Binder edits against a Pseudonocardia polyketide cyclase

Target, polyketide cyclase from Pseudonocardia: MPSSYRVHRVVDADPQTVWDLLTDAPAYPSWNPAVVSLGGRIAVGEKLAMVSVVAPDRTFTLTVDRLDAPRTMVWSGGLPLGLYRGVRTFTLAPLDGGRTDFTMAEVFGGPLAPLVGRFVPDMTDSFEQFGDAVAAAAVRG

Starting minibinder: SPAEERAEKGDSFQLDVALPILDELKRLDEAGRDGDPAVRRAKSLQRLLISALAEQYGFKDADEFKAFLRRRRQ

In silico complex, binder last:
């Protein structure tokens, strides 16, 4: 398992439009095939319940660590005490022509990360799906 | 039990990986020698993981949580 994943897309919508898409948790299944469900409310300190396409029988509890609208959102999850921690960062940078430079990256750390990596699926393809879904969904609004 | 209900309704990722991680840390522990720093590190990580998860879900102690994990595996 890699220690990080990253996907990047140029999106034909402004950062606020992409932001509004990304922060509507219950709507994720309607536009994002990488996400089976996303429960909860995206607000700093709140917990989200994500079910990913790569592990549809598992629920991942994530905490919303940071919201700097419409530019940066950070979620984190894993095992307690920092024994294993994944940090997912969404970055929206404005581009000419009312477009957005969208990046989603996830970095894993902690003393148990090498061991946890043996028991979790590779997320490379689902990250690409996520990026494609954002690019497609943001222009439909 | 309330703790078991919290665990069953909560983050299934944490529970699904806890037992195989403990099994792997145990194998590393058994492969080492008494007094080996790697063995001490493996034991410490095992205790931290079990204690932290037991507390997070409200289990009485580490033994109760380990018993729950073994039942869940089945």
């Amino acid at each position: 398992m890699p220690s990080s994943y990253r996907v990047h897309r140029v999106v034909d919508a402004d950062p606020q439009t992409v932001w509004d898409l990304l922060t509507d948790a219950p709507a994720y299944p309607s536009w994002n095939p990488a996400v089976v469900s996303l429960g909860g409310r995206i607000a700093v300190g709140e917990k989200l319940a994500m079910v990913s396409v790569v592990a549809p029988d598992r629920t991942f509890t994530l905490t919303v660590d940071r919201l700097d609208a419409p530019r940066t959102m950070v979620w984190s999850g894993g095992l307690p005490l920092g024994l294993y921690r994944g940090v997912r960062t969404f970055t929206l940078a404005p581009l000419d022509g009312g477009r957005t430079d969208f990046t989603m990256a996830e970095v894993f750390g902690g003393p148990l990360a090498p061991l946890v990596g043996r028991f979790v699926p590779d997320m490379t393809d689902s990250f690409e799906q996520f990026g494609d879904a954002v690019a497609a969904a943001a222009v439909r609004g | 039990s309330p703790a078991e209900e919290r665990a069953e309704k909560g983050d299934s990722f944490q529970l699904d990986v806890a037992l195989p991680i403990l099994d792997e840390l145990k194998r590393l522990d058994e492969a080492g020698r008494d007094g080996d720093p790697a063995v001490r590190r493996a034991k410490s990580l095992q205790r931290l993981l079990i204690s932290a998860l037991a507390e997070q879900y409200g289990f009485k102690d580490a033994d109760e949580f380990k018993a729950f994990l073994r039942r869940r595996r089945q």

All structures and binding effects described here are computed predictions, not measurements.

1. What do the binder edits Phe13Leu and Leu48Gln do to the starting design, the first parent? Phe13 rests against target Phe60, Tyr84, Val116 and Val120 and shares a backbone hydrogen bond with Thr59, while Leu48 lies on target Leu81 and Leu83. Predicted affinity decreases. Leu13 loses Val120 and the hydrogen bond, and Gln48 only grazes Leu81. Both edits probably thin the hydrophobic contact, though their shares cannot be separated.

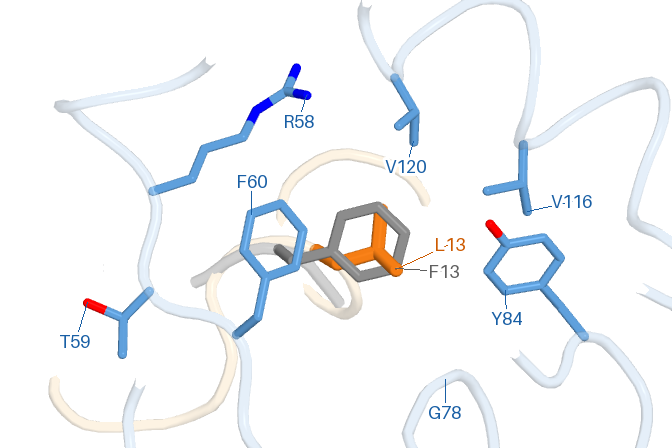
Phe13Leu near target Thr59, Phe60, Tyr84, Val116 and Val120, with the old side chain gray, the new one orange and target residues blue. Only one of the repeated predictions is pictured each time, with dashes for its possible hydrogen bonds; the text counts only contacts that most of the models share.

2. How does a mutant with Asp11Glu, Gln14Ser and Gln56Asn fare? Asp11 touches target Phe60 and hydrogen-bonds to the Thr61 backbone, Gln14 bonds to the Gly78 backbone and touches Leu79, and Gln56 brushes Pro80. It is a poorer predicted binder. Both hydrogen bonds disappear, Ser14 meets target Arg58 instead, and Asn56 stays peripheral. Binder Ser12 and Phe13 also lose bonds to Thr59, suggesting that this polar attachment depends on side-chain length.

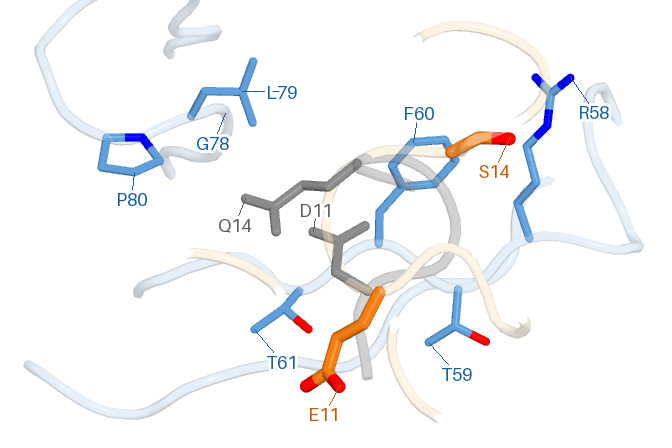
Asp11Glu and Gln14Ser with target Arg58 to Thr61 and Gly78 to Pro80.

3. What follows from Gln14Gly, Glu24Thr and Leu49Ile? Gln14 meets target Gly78 and Leu79, Glu24 touches Leu115 and forms a salt bridge with Arg118, and Leu49 sits against Leu79, Leu83 and Leu112. Predicted affinity decreases sharply, and the mutant cannot be placed reliably on the target. Glycine and beta-branched residues suit helices less well, which may contribute, but no single edit can be blamed.

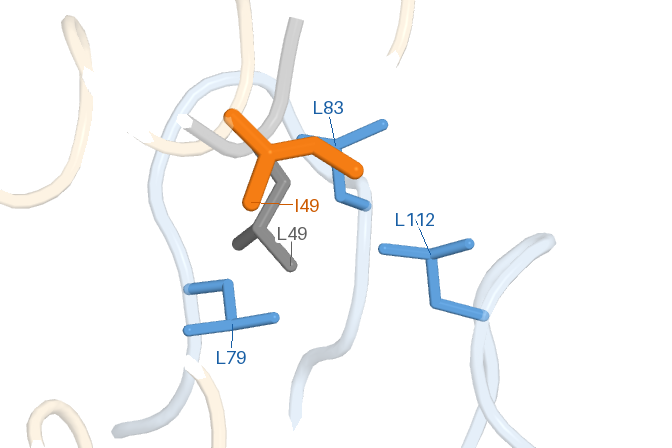
Leu49Ile with target Leu79, Leu83 and Leu112.

4. Does Ser12Asp matter? Ser12 hydrogen-bonds to the backbone of target Thr59, including through its own backbone. Predicted affinity is essentially unchanged, and the parent stays. Asp12 keeps that bonding and lies against Arg58 and Thr59, so another small polar residue seems to serve equally well.

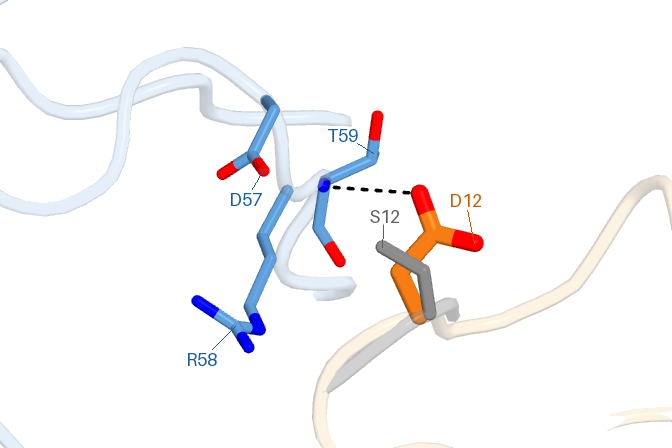
Ser12Asp beside target Asp57, Arg58 and Thr59.

5. What about Phe13Tyr with Leu49Ile? Phe13 occupies the target patch around Phe60 and Tyr84, and Leu49 meets Leu79, Leu83 and Leu112. This mutant is expected to be a much weaker binder, with no dependable binding position. An added hydroxyl or a branch near the backbone could each disturb a close hydrophobic fit. Leu49Ile also appeared in mutant 3, which makes it suspect without isolating it.

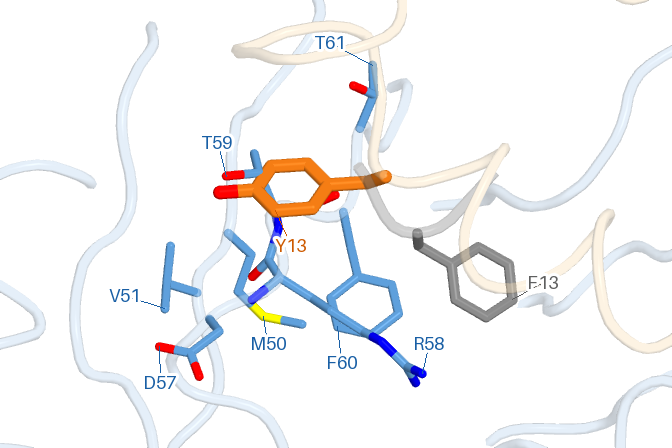
Phe13Tyr, laid onto the parent's pose, near target Met50, Val51 and Asp57 to Thr61.

6. What happens with Leu45Gln? Leu45, in the binder's third helix, touches target Pro111 and Leu112. The edit is predicted to improve binding, and this mutant becomes the parent. Gln45 keeps both partners. Elsewhere, binder Val17 gains target Leu79, Gln46 gains Leu115 and Leu49 gains Pro80, while Phe13 and Ile21 leave Val116 and Ile21 also leaves Leu112. The benefit may come from this resettling rather than from the amide itself.

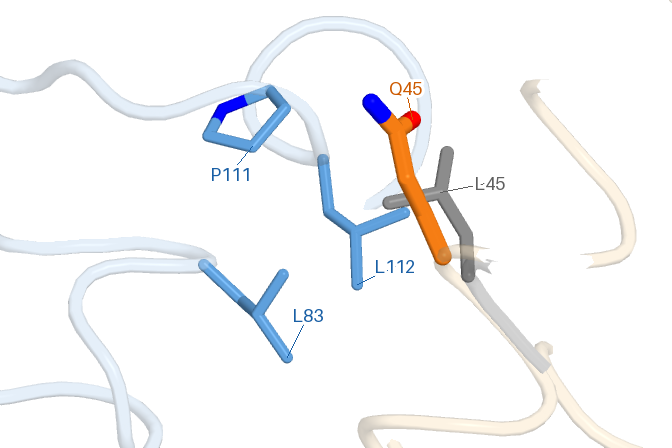
Leu45Gln with target Leu83, Pro111 and Leu112.

7. How do Phe13Tyr, Pro20Ala and Gln45Met affect the new parent? Phe13 contacts target Thr59, Phe60, Tyr84 and Val120, Pro20 touches Phe119, and Gln45 touches Pro111 and Leu112. The result is a far poorer predicted binder. Ala20 and Met45 retain their partners, but Tyr13 gives up Tyr84 and Val120 and meets Arg58. That hints at a hydroxyl ill suited to the hydrophobic patch, although the other edits may contribute.

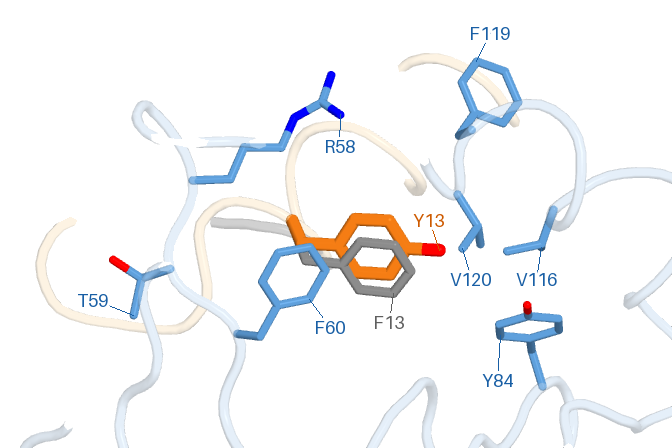
Phe13Tyr among target Arg58, Thr59, Phe60, Tyr84, Val116, Phe119 and Val120.

8. What does Pro20Ile do alone? Pro20, in the binder's second helix, leans on target Phe119. The mutant is expected to bind about as well as the parent, which is retained. Ile20 still meets Phe119. Binder Phe13 and Val17 gain target Val116, while Asp16 loses contact with Arg58 and Gln46 with Leu115, so the changes may cancel.

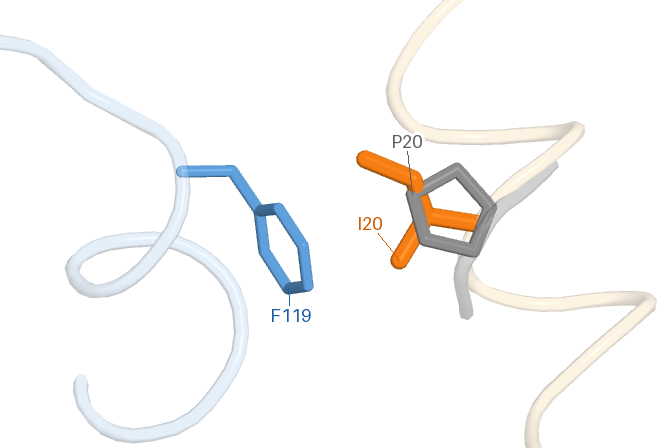
Pro20Ile beside target Phe119.

9. What is the effect of Val17Ala? Val17 rests against target Leu79. The edit is predicted to impair binding severely. Ala17 has no lasting target contact, and binder Gln46, Leu48 and Leu49 lose Leu115, Leu81 and Pro80, respectively, despite gains at Glu24 and Leu25. In this parent, valine's bulk seems to help seat both helices.

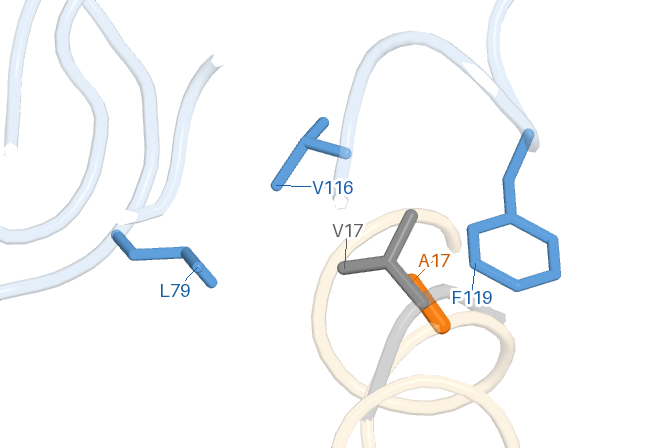
Val17Ala with target Leu79, Val116 and Phe119.

10. How does Leu53Met compare with the parent? Leu53 lies against target Pro80. Predicted affinity decreases. Met53 still reaches Pro80, but neighboring binder Ala52 no longer does. The longer, more flexible side chain may hold this part of the helix less snugly against the target loop.

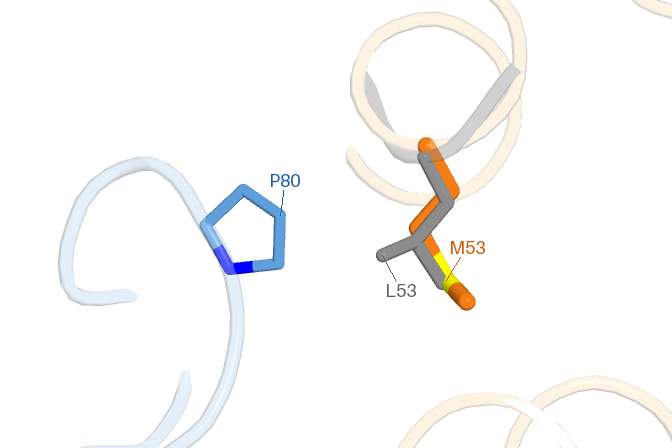
Leu53Met beside target Pro80.

11. What comes of pairing Pro20Ile with Leu49Ala? Pro20 touches target Phe119, and Leu49 touches Leu79, Pro80, Leu83 and Leu112. The mutant is a better predicted binder and takes over as parent. Ala49 only skims the target, but Ile20 now spans Leu115 and Phe119, Val17 gains Val116 and Leu53 gains Leu79, with a few losses elsewhere. Pro20Ile alone made little difference, so the gain points to Leu49Ala or the pairing. Less bulk at 49 may let the surrounding residues settle better.

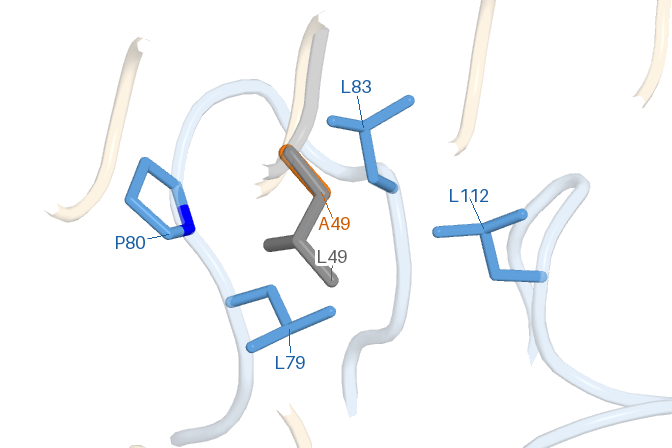
Leu49Ala with target Leu79, Pro80, Leu83 and Leu112.

12. What do Val17Ala, Leu19Asn and Gln45Leu do together? Val17 now touches target Leu79 and Val116, Leu19 has no regular target partner, and Gln45 touches Pro111. Predicted affinity increases, and all three edits pass into the next parent. Ala17 keeps Leu79, binder Phe13 and Ile21 regain Val116, Asn19 stays off the target, and Leu45 retains Pro111. Val17Ala was costly in mutant 9, and Gln45Leu undoes mutant 6, so these positions appear to depend on context. Perhaps Ile20 and Ala49 let alanine fit, but no edit is isolated.

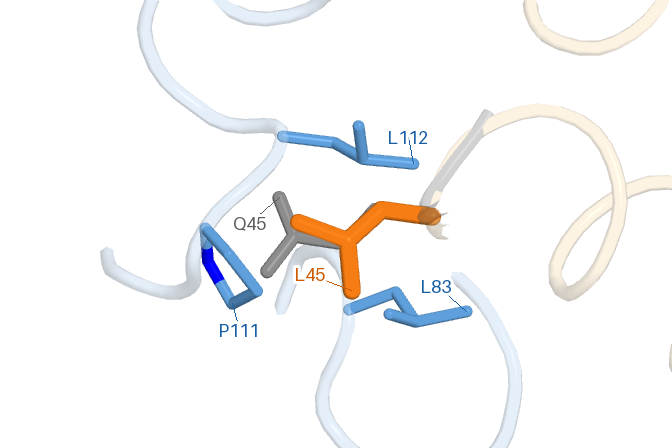
Gln45Leu with target Leu83, Pro111 and Leu112.

13. What does Gln14Met change? Gln14 hydrogen-bonds to the backbone of target Gly78 and lies against Leu79. The mutant is expected to be a weaker binder. Met14 makes only glancing contact with Gly78. Methionine is similar in size but lacks the amide, so the lost hydrogen bond is the likely cause.

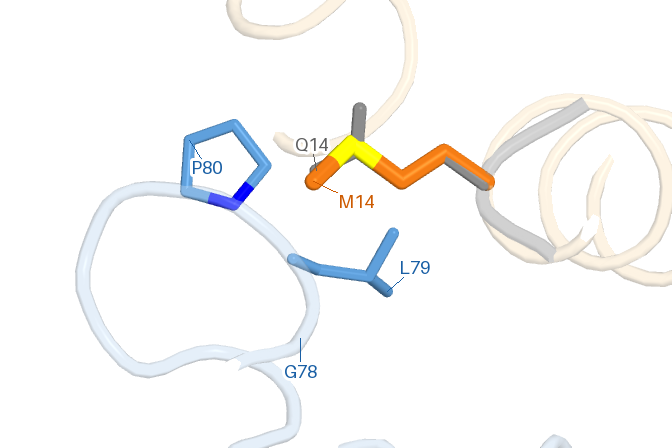
Gln14Met beside target Gly78, Leu79 and Pro80.

14. How does the parent respond to Phe13Met and Leu45Lys? Phe13 bonds to target Thr59 and nestles among Phe60, Tyr84, Val116 and Val120, while Leu45 touches Pro111. The pair is predicted to impair binding. Lys45 keeps Pro111, but Met13 retains only Phe60 and the backbone bond. A flexible chain probably fills the patch less well than a flat ring, though the new charge could also matter.

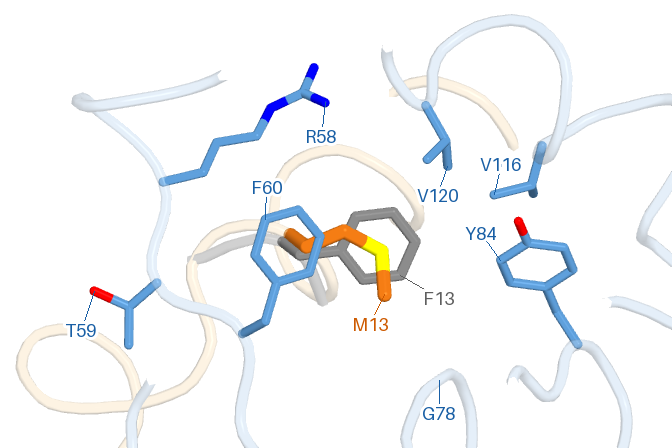
Phe13Met among target Thr59, Phe60, Tyr84, Val116 and Val120.

15. Does Ile20Tyr make a difference? Ile20 lies across target Leu115 and Phe119. Predicted affinity holds about level, and the parent is kept. Tyr20 touches the same residues. Binder Phe13, Asp16 and Ala17 gain Phe119, while Phe13 loses Val116. The site seems to have room for a ring without rewarding it.

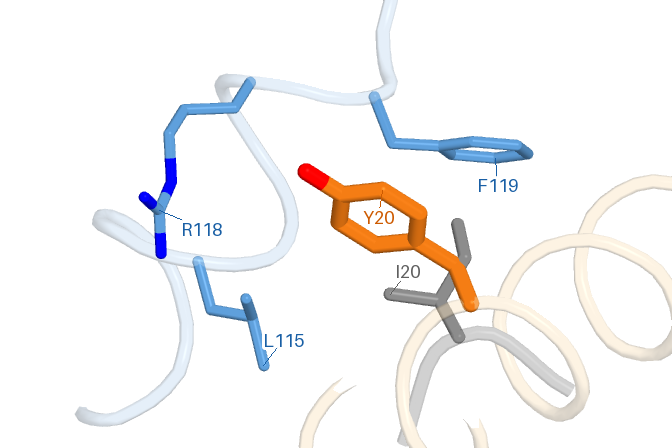
Ile20Tyr with target Leu115, Arg118 and Phe119.

16. What results from Gly10Glu, Gln14Lys and Leu45Met? Gly10 brushes target Thr59 and Thr61, Gln14 engages Gly78 and Leu79, and Leu45 touches Pro111. This is a much poorer predicted binder. Glu10 and Met45 keep similar contacts, but Lys14 loses the Gly78 hydrogen bond and binder Phe13 loses Val120. Losing the glutamine is a plausible cause, as may be the loss of a flexible loop glycine.

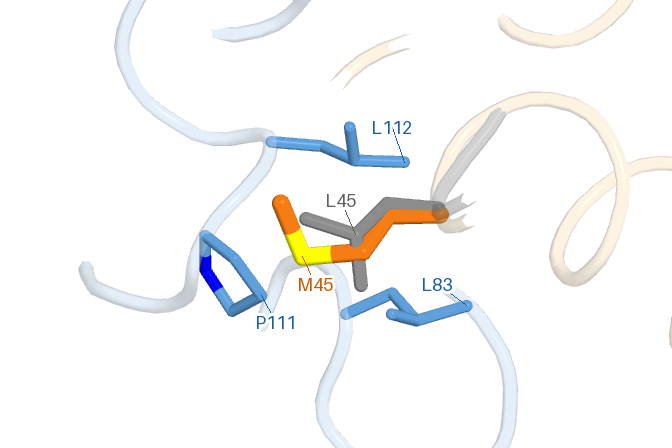
Leu45Met with target Leu83, Pro111 and Leu112.

The best design is mutant 12, which is expected to be a far stronger binder than the start and has a confidently modelled interface. It carries Val17Ala, Leu19Asn, Pro20Ile and Leu49Ala, with position 45 back at leucine.

Final minibinder: SPAEERAEKGDSFQLDAANIILDELKRLDEAGRDGDPAVRRAKSLQRLAISALAEQYGFKDADEFKAFLRRRRQ

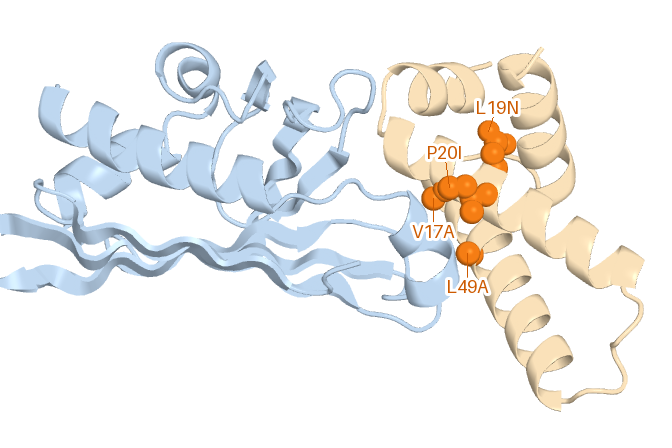
The final complex, with the target pale blue, the binder pale orange and side chains that differ from the start as orange spheres.

For this target, the predictions favor broad hydrophobic contact bordered by precise hydrogen bonds. Binder position 13 is best as phenylalanine, among target Phe60, Tyr84, Val116 and Val120, and position 14 as glutamine, bonding to the Gly78 backbone. Every mutant replacing either was a poorer predicted binder. Nearby, binder Asp11 bonds to target Thr61, serine or aspartate at 12 bonds to Thr59, and Asp16 pairs with Arg58.

Farther along, the predictions favor binder Leu48, Ala52 and Leu53 over the hydrophobic target surface from Leu79 to Leu83, with Ile21 against Val116. Position 20 accepts isoleucine or tyrosine over Leu115 and Phe119, and position 45 can be leucine or glutamine beside Pro111, depending on context. Alanine is favored at 49 alongside Ile20, and at 17 only in the final combination. Methionine at 53 is best avoided, as are tyrosine at 13 and isoleucine at 49, although those two were tried only with other edits.